Interface swaps in a minibinder against a bacterial GYD domain protein

Target, a bacterial GYD domain protein: MPKFMFQASYTPVGVKAMAREGGAKRRGAVGAAIEALGGRMESFYYAFGKHDVVVIADLPDNVASTAFAIAVNQTGLVTVSTVVLITADEMDRAAKKAVRYRAPGQKKLAPGKK

Starting binder: GAEDIARAALAAAFLFGVDEPDGKESVKKMVEIINGALGVNISPEFLRRLIRKHRDKAEEVIEAMEKNREEGRKLLKELFEEVFKEIEEAQ

The two are predicted to dock like this:
Amino acid sequence: MPKFMFQASYTPVGVKAMAREGGAKRRGAVGAAIEALGGRMESFYYAFGKHDVVVIADLPDNVASTAFAIAVNQTGLVTVSTVVLITADEMDRAAKKAVRYRAPGQKKLAPGKK
Amino acid sequence: GAEDIARAALAAAFLFGVDEPDGKESVKKMVEIINGALGVNISPEFLRRLIRKHRDKAEEVIEAMEKNREEGRKLLKELFEEVFKEIEEAQ
């Protein structure tokens, strides 16, 4: 299942809603919304930086992650941006795929070479 | 697809507290998304009443999701099944 990071910043309305409700309930609500899309929330943290919240989640595909971002942005509680994440295993597969590239004119490597 | 967008809008509407006093514009936007995605014609007032009707269940979903994901998923499914049925019946 693809992995995504959602980076969110509160609007003034969103800050009021979060303060009234509480951070743990807000985390539970975000987790439930991700579950509604067939996903699973891996982590949720409040942050002090460019963004106020960082969420890492698995979602079935790019359409599900886009639907989540659209709906969340339209609430007026936060603005959210989406980052596609690559796992270590995915990176290893990508590195092996790149190693098979052969430069023009380069001779084939001898058998048994690592 | 269209179902994913409707589910996302419903999740935002029922779980994120968009019916708060400052959330009138957000409820209108959620209605637009839901109507477009499902091909229905609910009003912002209808959606607000539906959210309030199911508030205790939505709180239970949130609380369960924090404690026991499997129980939270079950309750979420029940909430959405009921909500979809009520929207369909209002047509």

All structures and outcomes below were computed by prediction, and none was measured in an experiment.

Trial 1. A8F+F16Q+E66Y was applied to the starting design, the first incumbent. Binder Ala8 had rested against target Leu37 and Ala67, and binder Phe16 against target Ala29, Val30, Ala33 and Val72. Binder Glu66 had formed a salt bridge with target Arg27 and a hydrogen bond to the backbone of target Gly28. The swaps read as a large loss for predicted binding. The variant could not be placed reliably on the target. Crowding, polarity on a nonpolar patch and a lost charge pair could each have contributed.

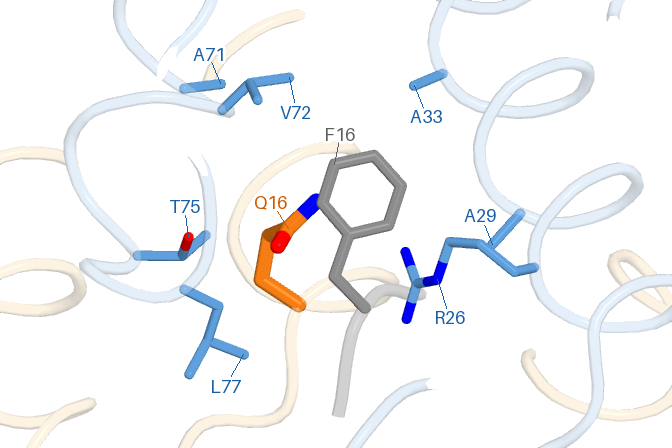
F16Q near target Ala29, Ala33 and Val72, with the old side chain gray, the new one orange and target residues blue. In every panel, a dashed line is a polar contact in that particular model; the text follows the consensus of the predictions, so the two can differ.

Trial 2. E66A+R69P replaced binder Glu66, the partner of target Arg27, and binder Arg69, which had paired with target Glu35 while lying against the like-charged target Arg40. The binder bearing these swaps was predicted to stick worse than the incumbent. Its Ala66 only grazed the target, and its Pro69 made no lasting contact. Losing both salt bridges was a plausible cause, although proline may also have strained the binder's fourth helix.

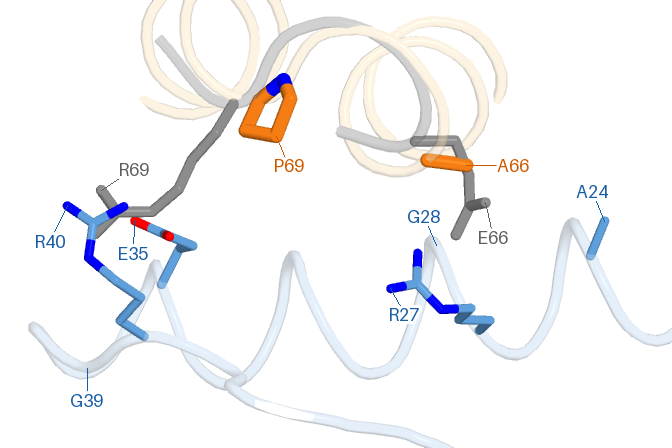
E66A+R69P with target Arg27, Gly28, Glu35 and Arg40.

Trial 3. V18K+D22S+I62L altered the binder's loop residues Val18, which had touched target Thr75, and Asp22, which had skimmed target Val13. Binder Ile62, in the third helix, had covered target Lys25, Gly28 and Ala29. In summary, the prediction was a major setback. No dependable complex emerged, so contacts could not identify the responsible swap.

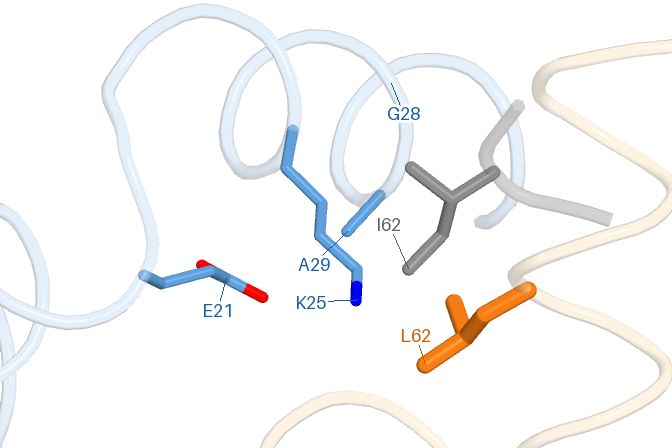
I62L beside target Lys25, Gly28 and Ala29.

Trial 4. Before R7K+E20R+K29T, binder Arg7 had brushed target Ala36 and Leu37, binder Glu20 had just reached target Arg20, and binder Lys29 had leaned on target Gln74. The predicted affinity roughly equalled that of the incumbent, which was retained. The binder's new Arg20 met target Val13 and Leu77 and hydrogen-bonded to the backbone of target Thr75, while its Lys7 and Thr29 kept the old contacts. Added contacts evidently did not guarantee a gain.

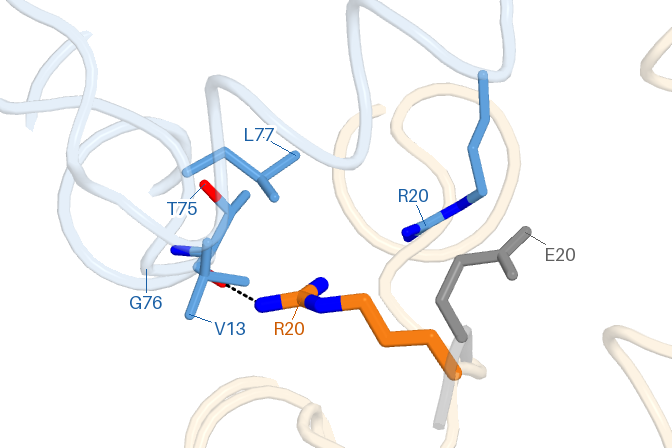
E20R with target Val13, Arg20, Thr75 and Leu77.

Trial 5. R7Q+I33S changed binder Arg7, at the edge of target Ala36 and Leu37, and binder Ile33, which had pressed on target Gln74 from the second helix. Against the incumbent, the pair was predicted to win on binding, and both swaps were carried forward. Binder Gln7 remained peripheral, but binder Ser33 hydrogen-bonded to target Gln74. That glutamine also gained a backbone hydrogen bond with binder Ser26 and lost contact with binder Met30. A small polar partner may have suited its amide better than isoleucine, though neither swap was tested alone.

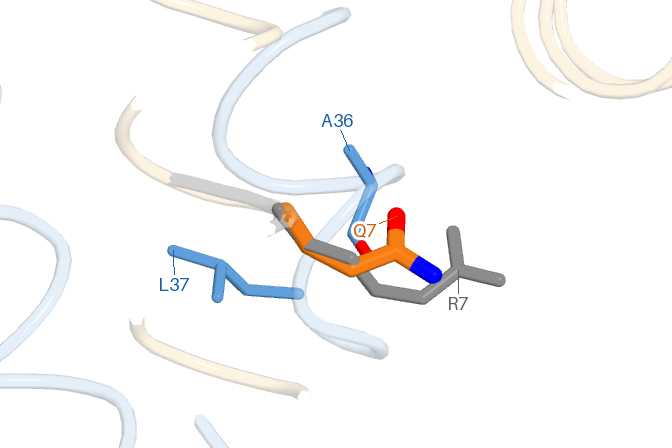
R7Q next to target Ala36 and Leu37.

Trial 6. F16D+E66Q replaced binder Phe16, which had lain among target Ala29, Val30, Ala33, Val72 and Thr75, and binder Glu66, still paired with target Arg27. This amounted to a heavy loss for modelled binding. The binding geometry was uncertain. Burying a carboxylate among nonpolar groups is costly and glutamine cannot form a salt bridge, so either swap may have hurt.

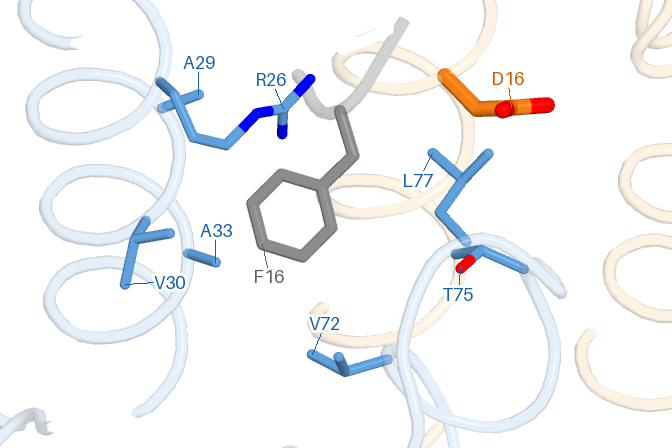
F16D among target Ala29, Val30, Ala33 and Val72.

Trial 7. M30F+E66W put aromatic rings in place of binder Met30, which had touched target Thr75, and binder Glu66, which had engaged target Arg27 and Gly28. This binder was expected to hold the target far less well than the incumbent. It found no convincing placement, perhaps because the rigid rings fitted poorly or because the charge pair was gone.

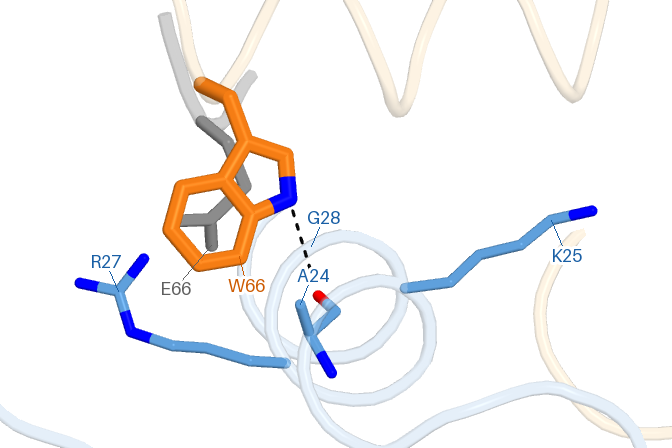
E66W near target Ala24, Arg27 and Gly28.

Trial 8. M30S+M65W shortened binder Met30, beside target Thr75, and enlarged binder Met65, which had lain across target Ala32 and Glu35. The computed result was, in short, a severe setback. No trustworthy contacts were available. Flexible methionines may have followed the target surface in a way that a short serine or a bulky tryptophan could not.

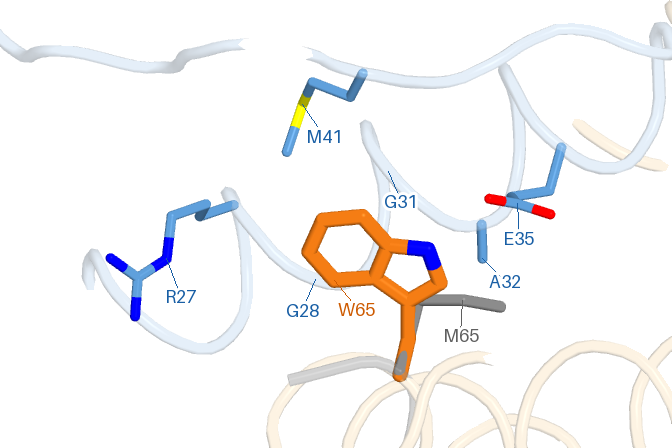
M65W facing target Gly31, Ala32 and Glu35.

Trial 9. I34V+A37I+E66A changed binder Ile34 and Ala37, neither in steady contact with the target, and binder Glu66, which had held target Arg27 and Gly28. The predicted affinity trailed far behind that of the incumbent. Binder Val34 and Ile37 stayed off the interface, binder Ala66 lost the salt bridge and hydrogen bond, and binder Lys29 drew back from target Gln74. As in trial 2, the missing glutamate was a likely cause, though altered packing within the binder could not be excluded.

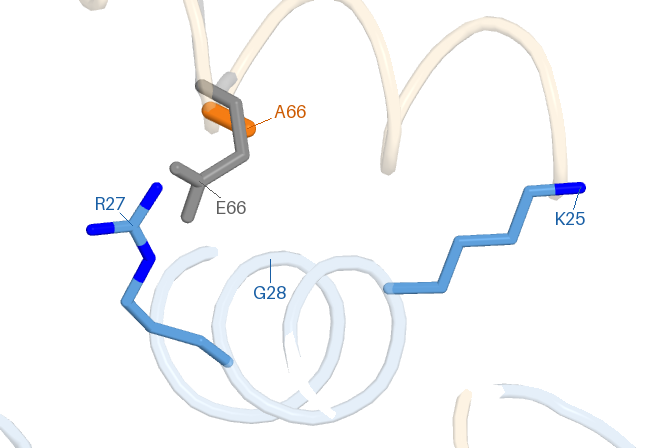
E66A with target Lys25, Arg27 and Gly28.

Trial 10. R69Q+L76F fell in the binder's fourth helix, where Arg69 had formed a salt bridge with target Glu35 and binder Leu76 had met target Glu35 and Ala36. Against the incumbent, the variant was predicted to lose by a wide margin. Its position on the target was unresolved. The swaps plausibly removed a useful charge, crowded the target helix, or both.

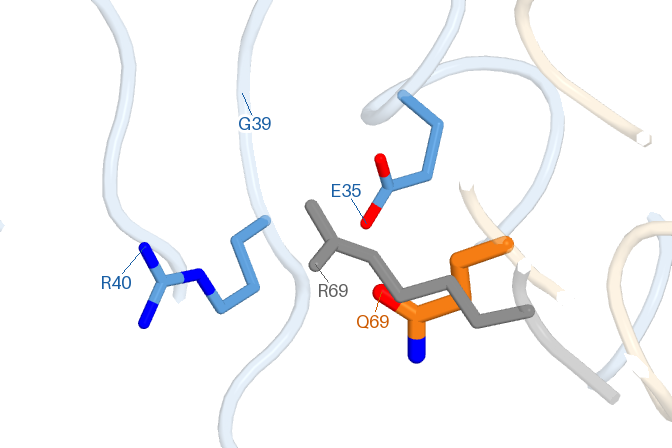
R69Q beside target Glu35, Gly39 and Arg40.

Trial 11. Before Q7L+D19S+L76V, binder Gln7 had scarcely reached target Ala36 and Leu37, binder Asp19 had lacked a steady target partner, and binder Leu76 had touched target Glu35 and Ala36. The swaps registered as a gain for predicted binding, and all three entered the incumbent. Binder Leu7 settled against target Ala36 and Leu37, binder Val76 added target Ala32, and binder Ser19 stayed clear. Binder Met65 also gained target Gly31, while binder Phe16 lost target Val72. A closer nonpolar fit along the target helix probably helped, but no single swap could be credited.

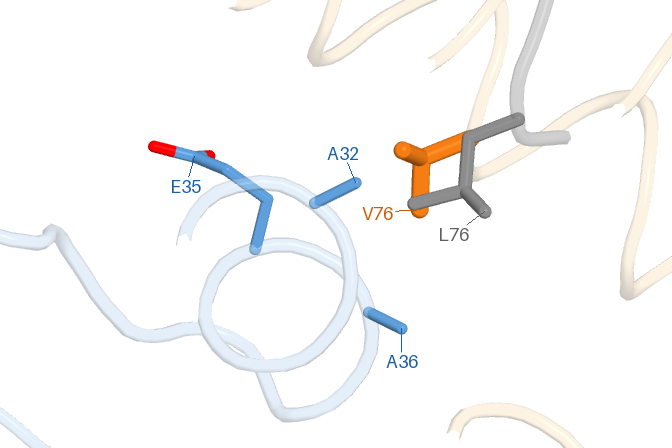
L76V against target Ala32, Glu35 and Ala36.

Trial 12. F16W+K29N enlarged binder Phe16, which had covered target Ala29, Val30 and Ala33, and shortened binder Lys29, by then only brushing target Gln74. The resulting binder was predicted to stick much worse than the incumbent. Its Trp16 gained packing against target Arg26 and Val72 but left target Ala29, and its Asn29 met target Gln74. Binder Leu7 lost its packing, suggesting that the larger ring had shifted the first helix.

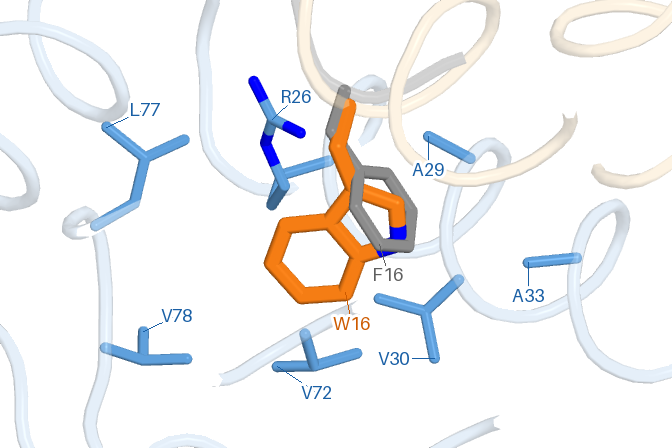
F16W among target Arg26, Ala29, Val30, Ala33 and Val72.

Trial 13. V18S+M65S replaced binder Val18, which had rested on target Thr75 and Leu77, and binder Met65, which had spanned target Gly31, Ala32 and Glu35. Overall, this was a large predicted setback. Binder Ser18 merely grazed target Glu21, and binder Ser65 kept only target Ala32. Backbone hydrogen bonds involving target Arg26 and Gln74 also disappeared. Despite some new contacts elsewhere, serine seemed too small and polar for one or both sites.

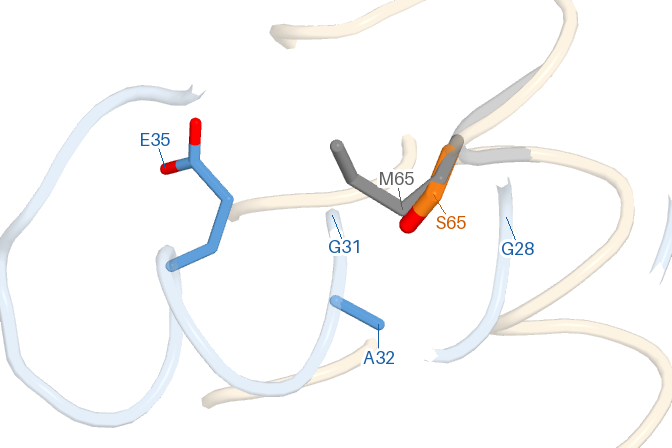
M65S with target Gly31, Ala32 and Glu35.

Trial 14. L7V+F16W+R69Q altered binder Leu7, on target Ala36 and Leu37; binder Phe16, on target Ala29, Val30 and Ala33; and binder Arg69, paired with target Glu35. The computed affinity fell far short of the incumbent's. Binder Val7 kept its partners, but binder Trp16 traded target Ala29 and Val30 for target Arg26, Phe68 and Val72, and binder Gln69 lost the salt bridge. A new bridge from binder Glu70 to target Arg40 apparently did not compensate.

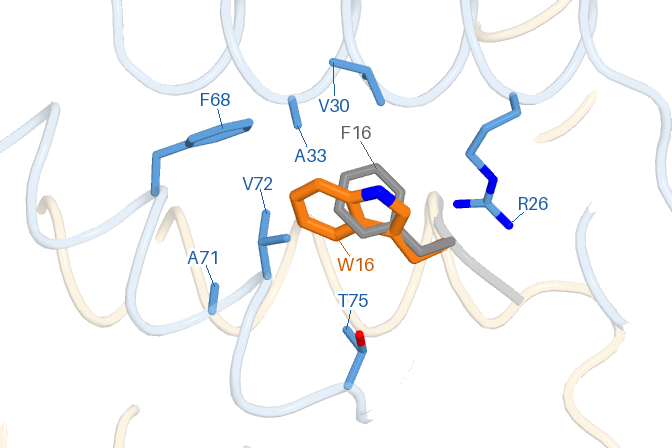
F16W near target Arg26, Ala33, Phe68 and Val72.

Trial 15. I5K+K29E changed binder Ile5, lightly touching target Ala67, and binder Lys29, lightly touching target Gln74. Against the incumbent, the pair was expected to lose heavily on binding. Binder Lys5 made no stable contact and binder Glu29 remained marginal. Binder Ser26 lost its hydrogen bond to the backbone of target Gln74, but other contacts appeared, leaving the size of the drop unexplained.

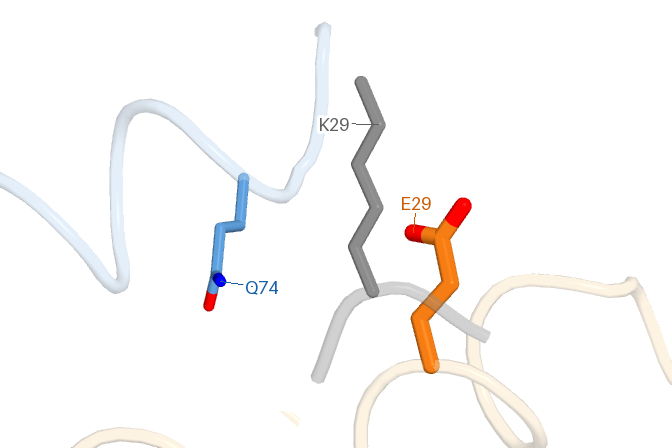
K29E beside target Gln74.

Trial 16. I5T+A11S+F16L lay wholly in the binder's first helix. Its Ile5 had skimmed target Ala67, its Ala11 had met target Ala33, and its Phe16 had covered target Ala29, Val30 and Ala33. This binder was modelled as adhering less well than the incumbent. Its Thr5 had no steady partner, its Ser11 kept target Ala33, and its Leu16 retained the ring's partners while adding target Ala71, Val72 and Thr75. However, binder Leu7 and Ala8 both withdrew from target Leu37, so the helix may have been seated less snugly.

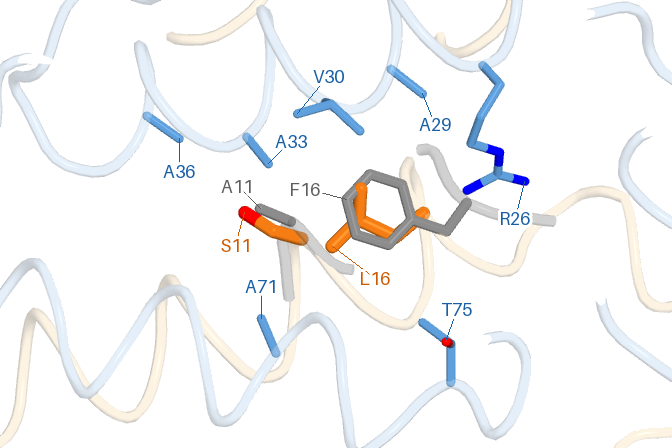
A11S+F16L with target Ala29, Val30, Ala33 and Ala71.

Trial 17. I5L+F16G+H54F removed the binder's Phe16 ring from target Ala29, Val30 and Ala33. It also changed binder Ile5, near target Ala67, and binder His54, which had no regular target contact. The prediction, in brief, was a major setback. No credible complex was obtained. Glycine probably left the nonpolar patch uncovered and may have loosened the first helix, though the other swaps could have contributed.

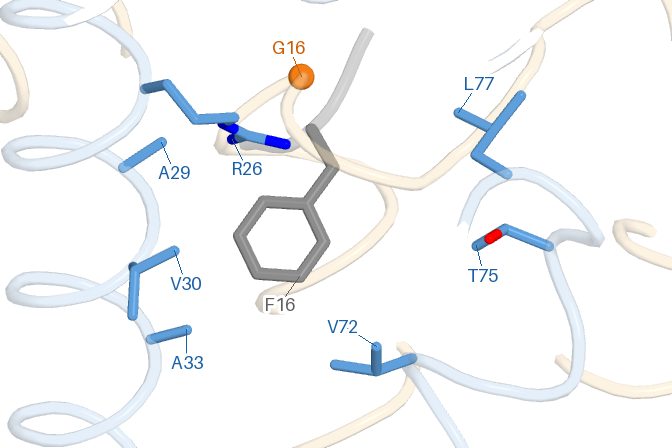
F16G among target Ala29, Val30, Ala33 and Val72.

Trial 18. R69P+F80R replaced binder Arg69, the partner of target Glu35, and binder Phe80, which had lain on target Ala36. The expected affinity lagged far behind the incumbent's. Binder Pro69 lost contact, binder Arg80 only brushed the target, and binder Leu7 came away from target Ala36 and Leu37. Losing both a salt bridge and nonpolar cover at this end of the target helix was a likely explanation.

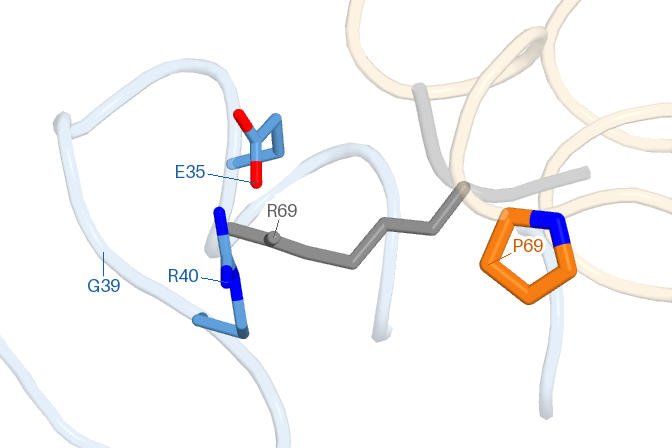
R69P near target Glu35, Gly39 and Arg40.

Trial 19. L7W+A12M+F16P changed binder Leu7, against target Ala36 and Leu37; binder Ala12, against target Ala71; and binder Phe16, against target Ala29, Val30 and Ala33. Compared with the incumbent, the variant was predicted to lose badly. Its contacts could not be assigned with confidence. Added bulk on a close-fitting face, or a proline distorting the first helix, could have accounted for this.

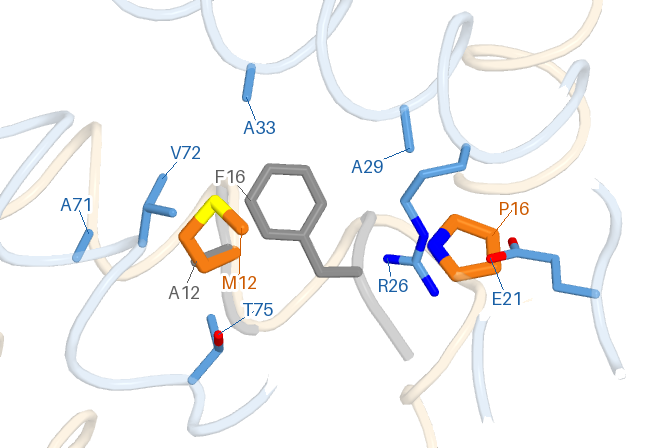
A12M+F16P laid onto the earlier design's pose, with target Ala29, Ala33, Ala71 and Val72.

The best design came from trial 11 and differed from the start by R7L+D19S+I33S+L76V. It was predicted to bind far better than the starting design, with a confidently modelled interface.

Final binder: GAEDIALAALAAAFLFGVSEPDGKESVKKMVESINGALGVNISPEFLRRLIRKHRDKAEEVIEAMEKNREEGRKLVKELFEEVFKEIEEAQ

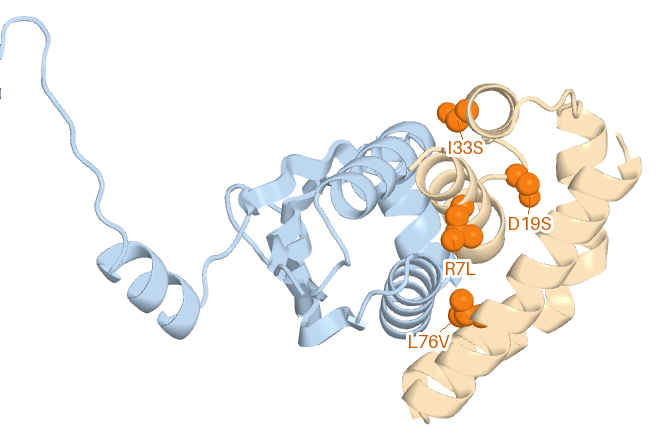
The whole final complex, with the target pale blue, the binder pale orange and side chains that differ from the start as orange spheres.

The predictions favored a close nonpolar fit along the target's alanine-rich helix, from Gly28 to Leu37, although swaps always came in groups and individual preferences remained inferences. In the binder's first helix, this meant leucine at positions 7 and 15, small alanines at 8, 11 and 12, and phenylalanine at 16, where every replacement tried belonged to a poorer variant. Binder Ile62, Met65, Val76 and Phe80 completed the cover.

Around that core, the predictions favored matched polar partners: binder Glu59 opposite target Lys25, binder Glu66 beside target Arg27 and Gly28, and binder Arg69 opposite target Glu35. At target Gln74 and Thr75, they favored small hydrogen-bonding side chains at binder positions 26 and 33, flanked by the binder's nonpolar Val18 and Met30. They argued against removing the charge at binder position 66 or 69, putting proline or glycine in the contacting helices, cutting nonpolar contacts back to serine, and placing aromatic bulk where smaller or more flexible side chains already fitted.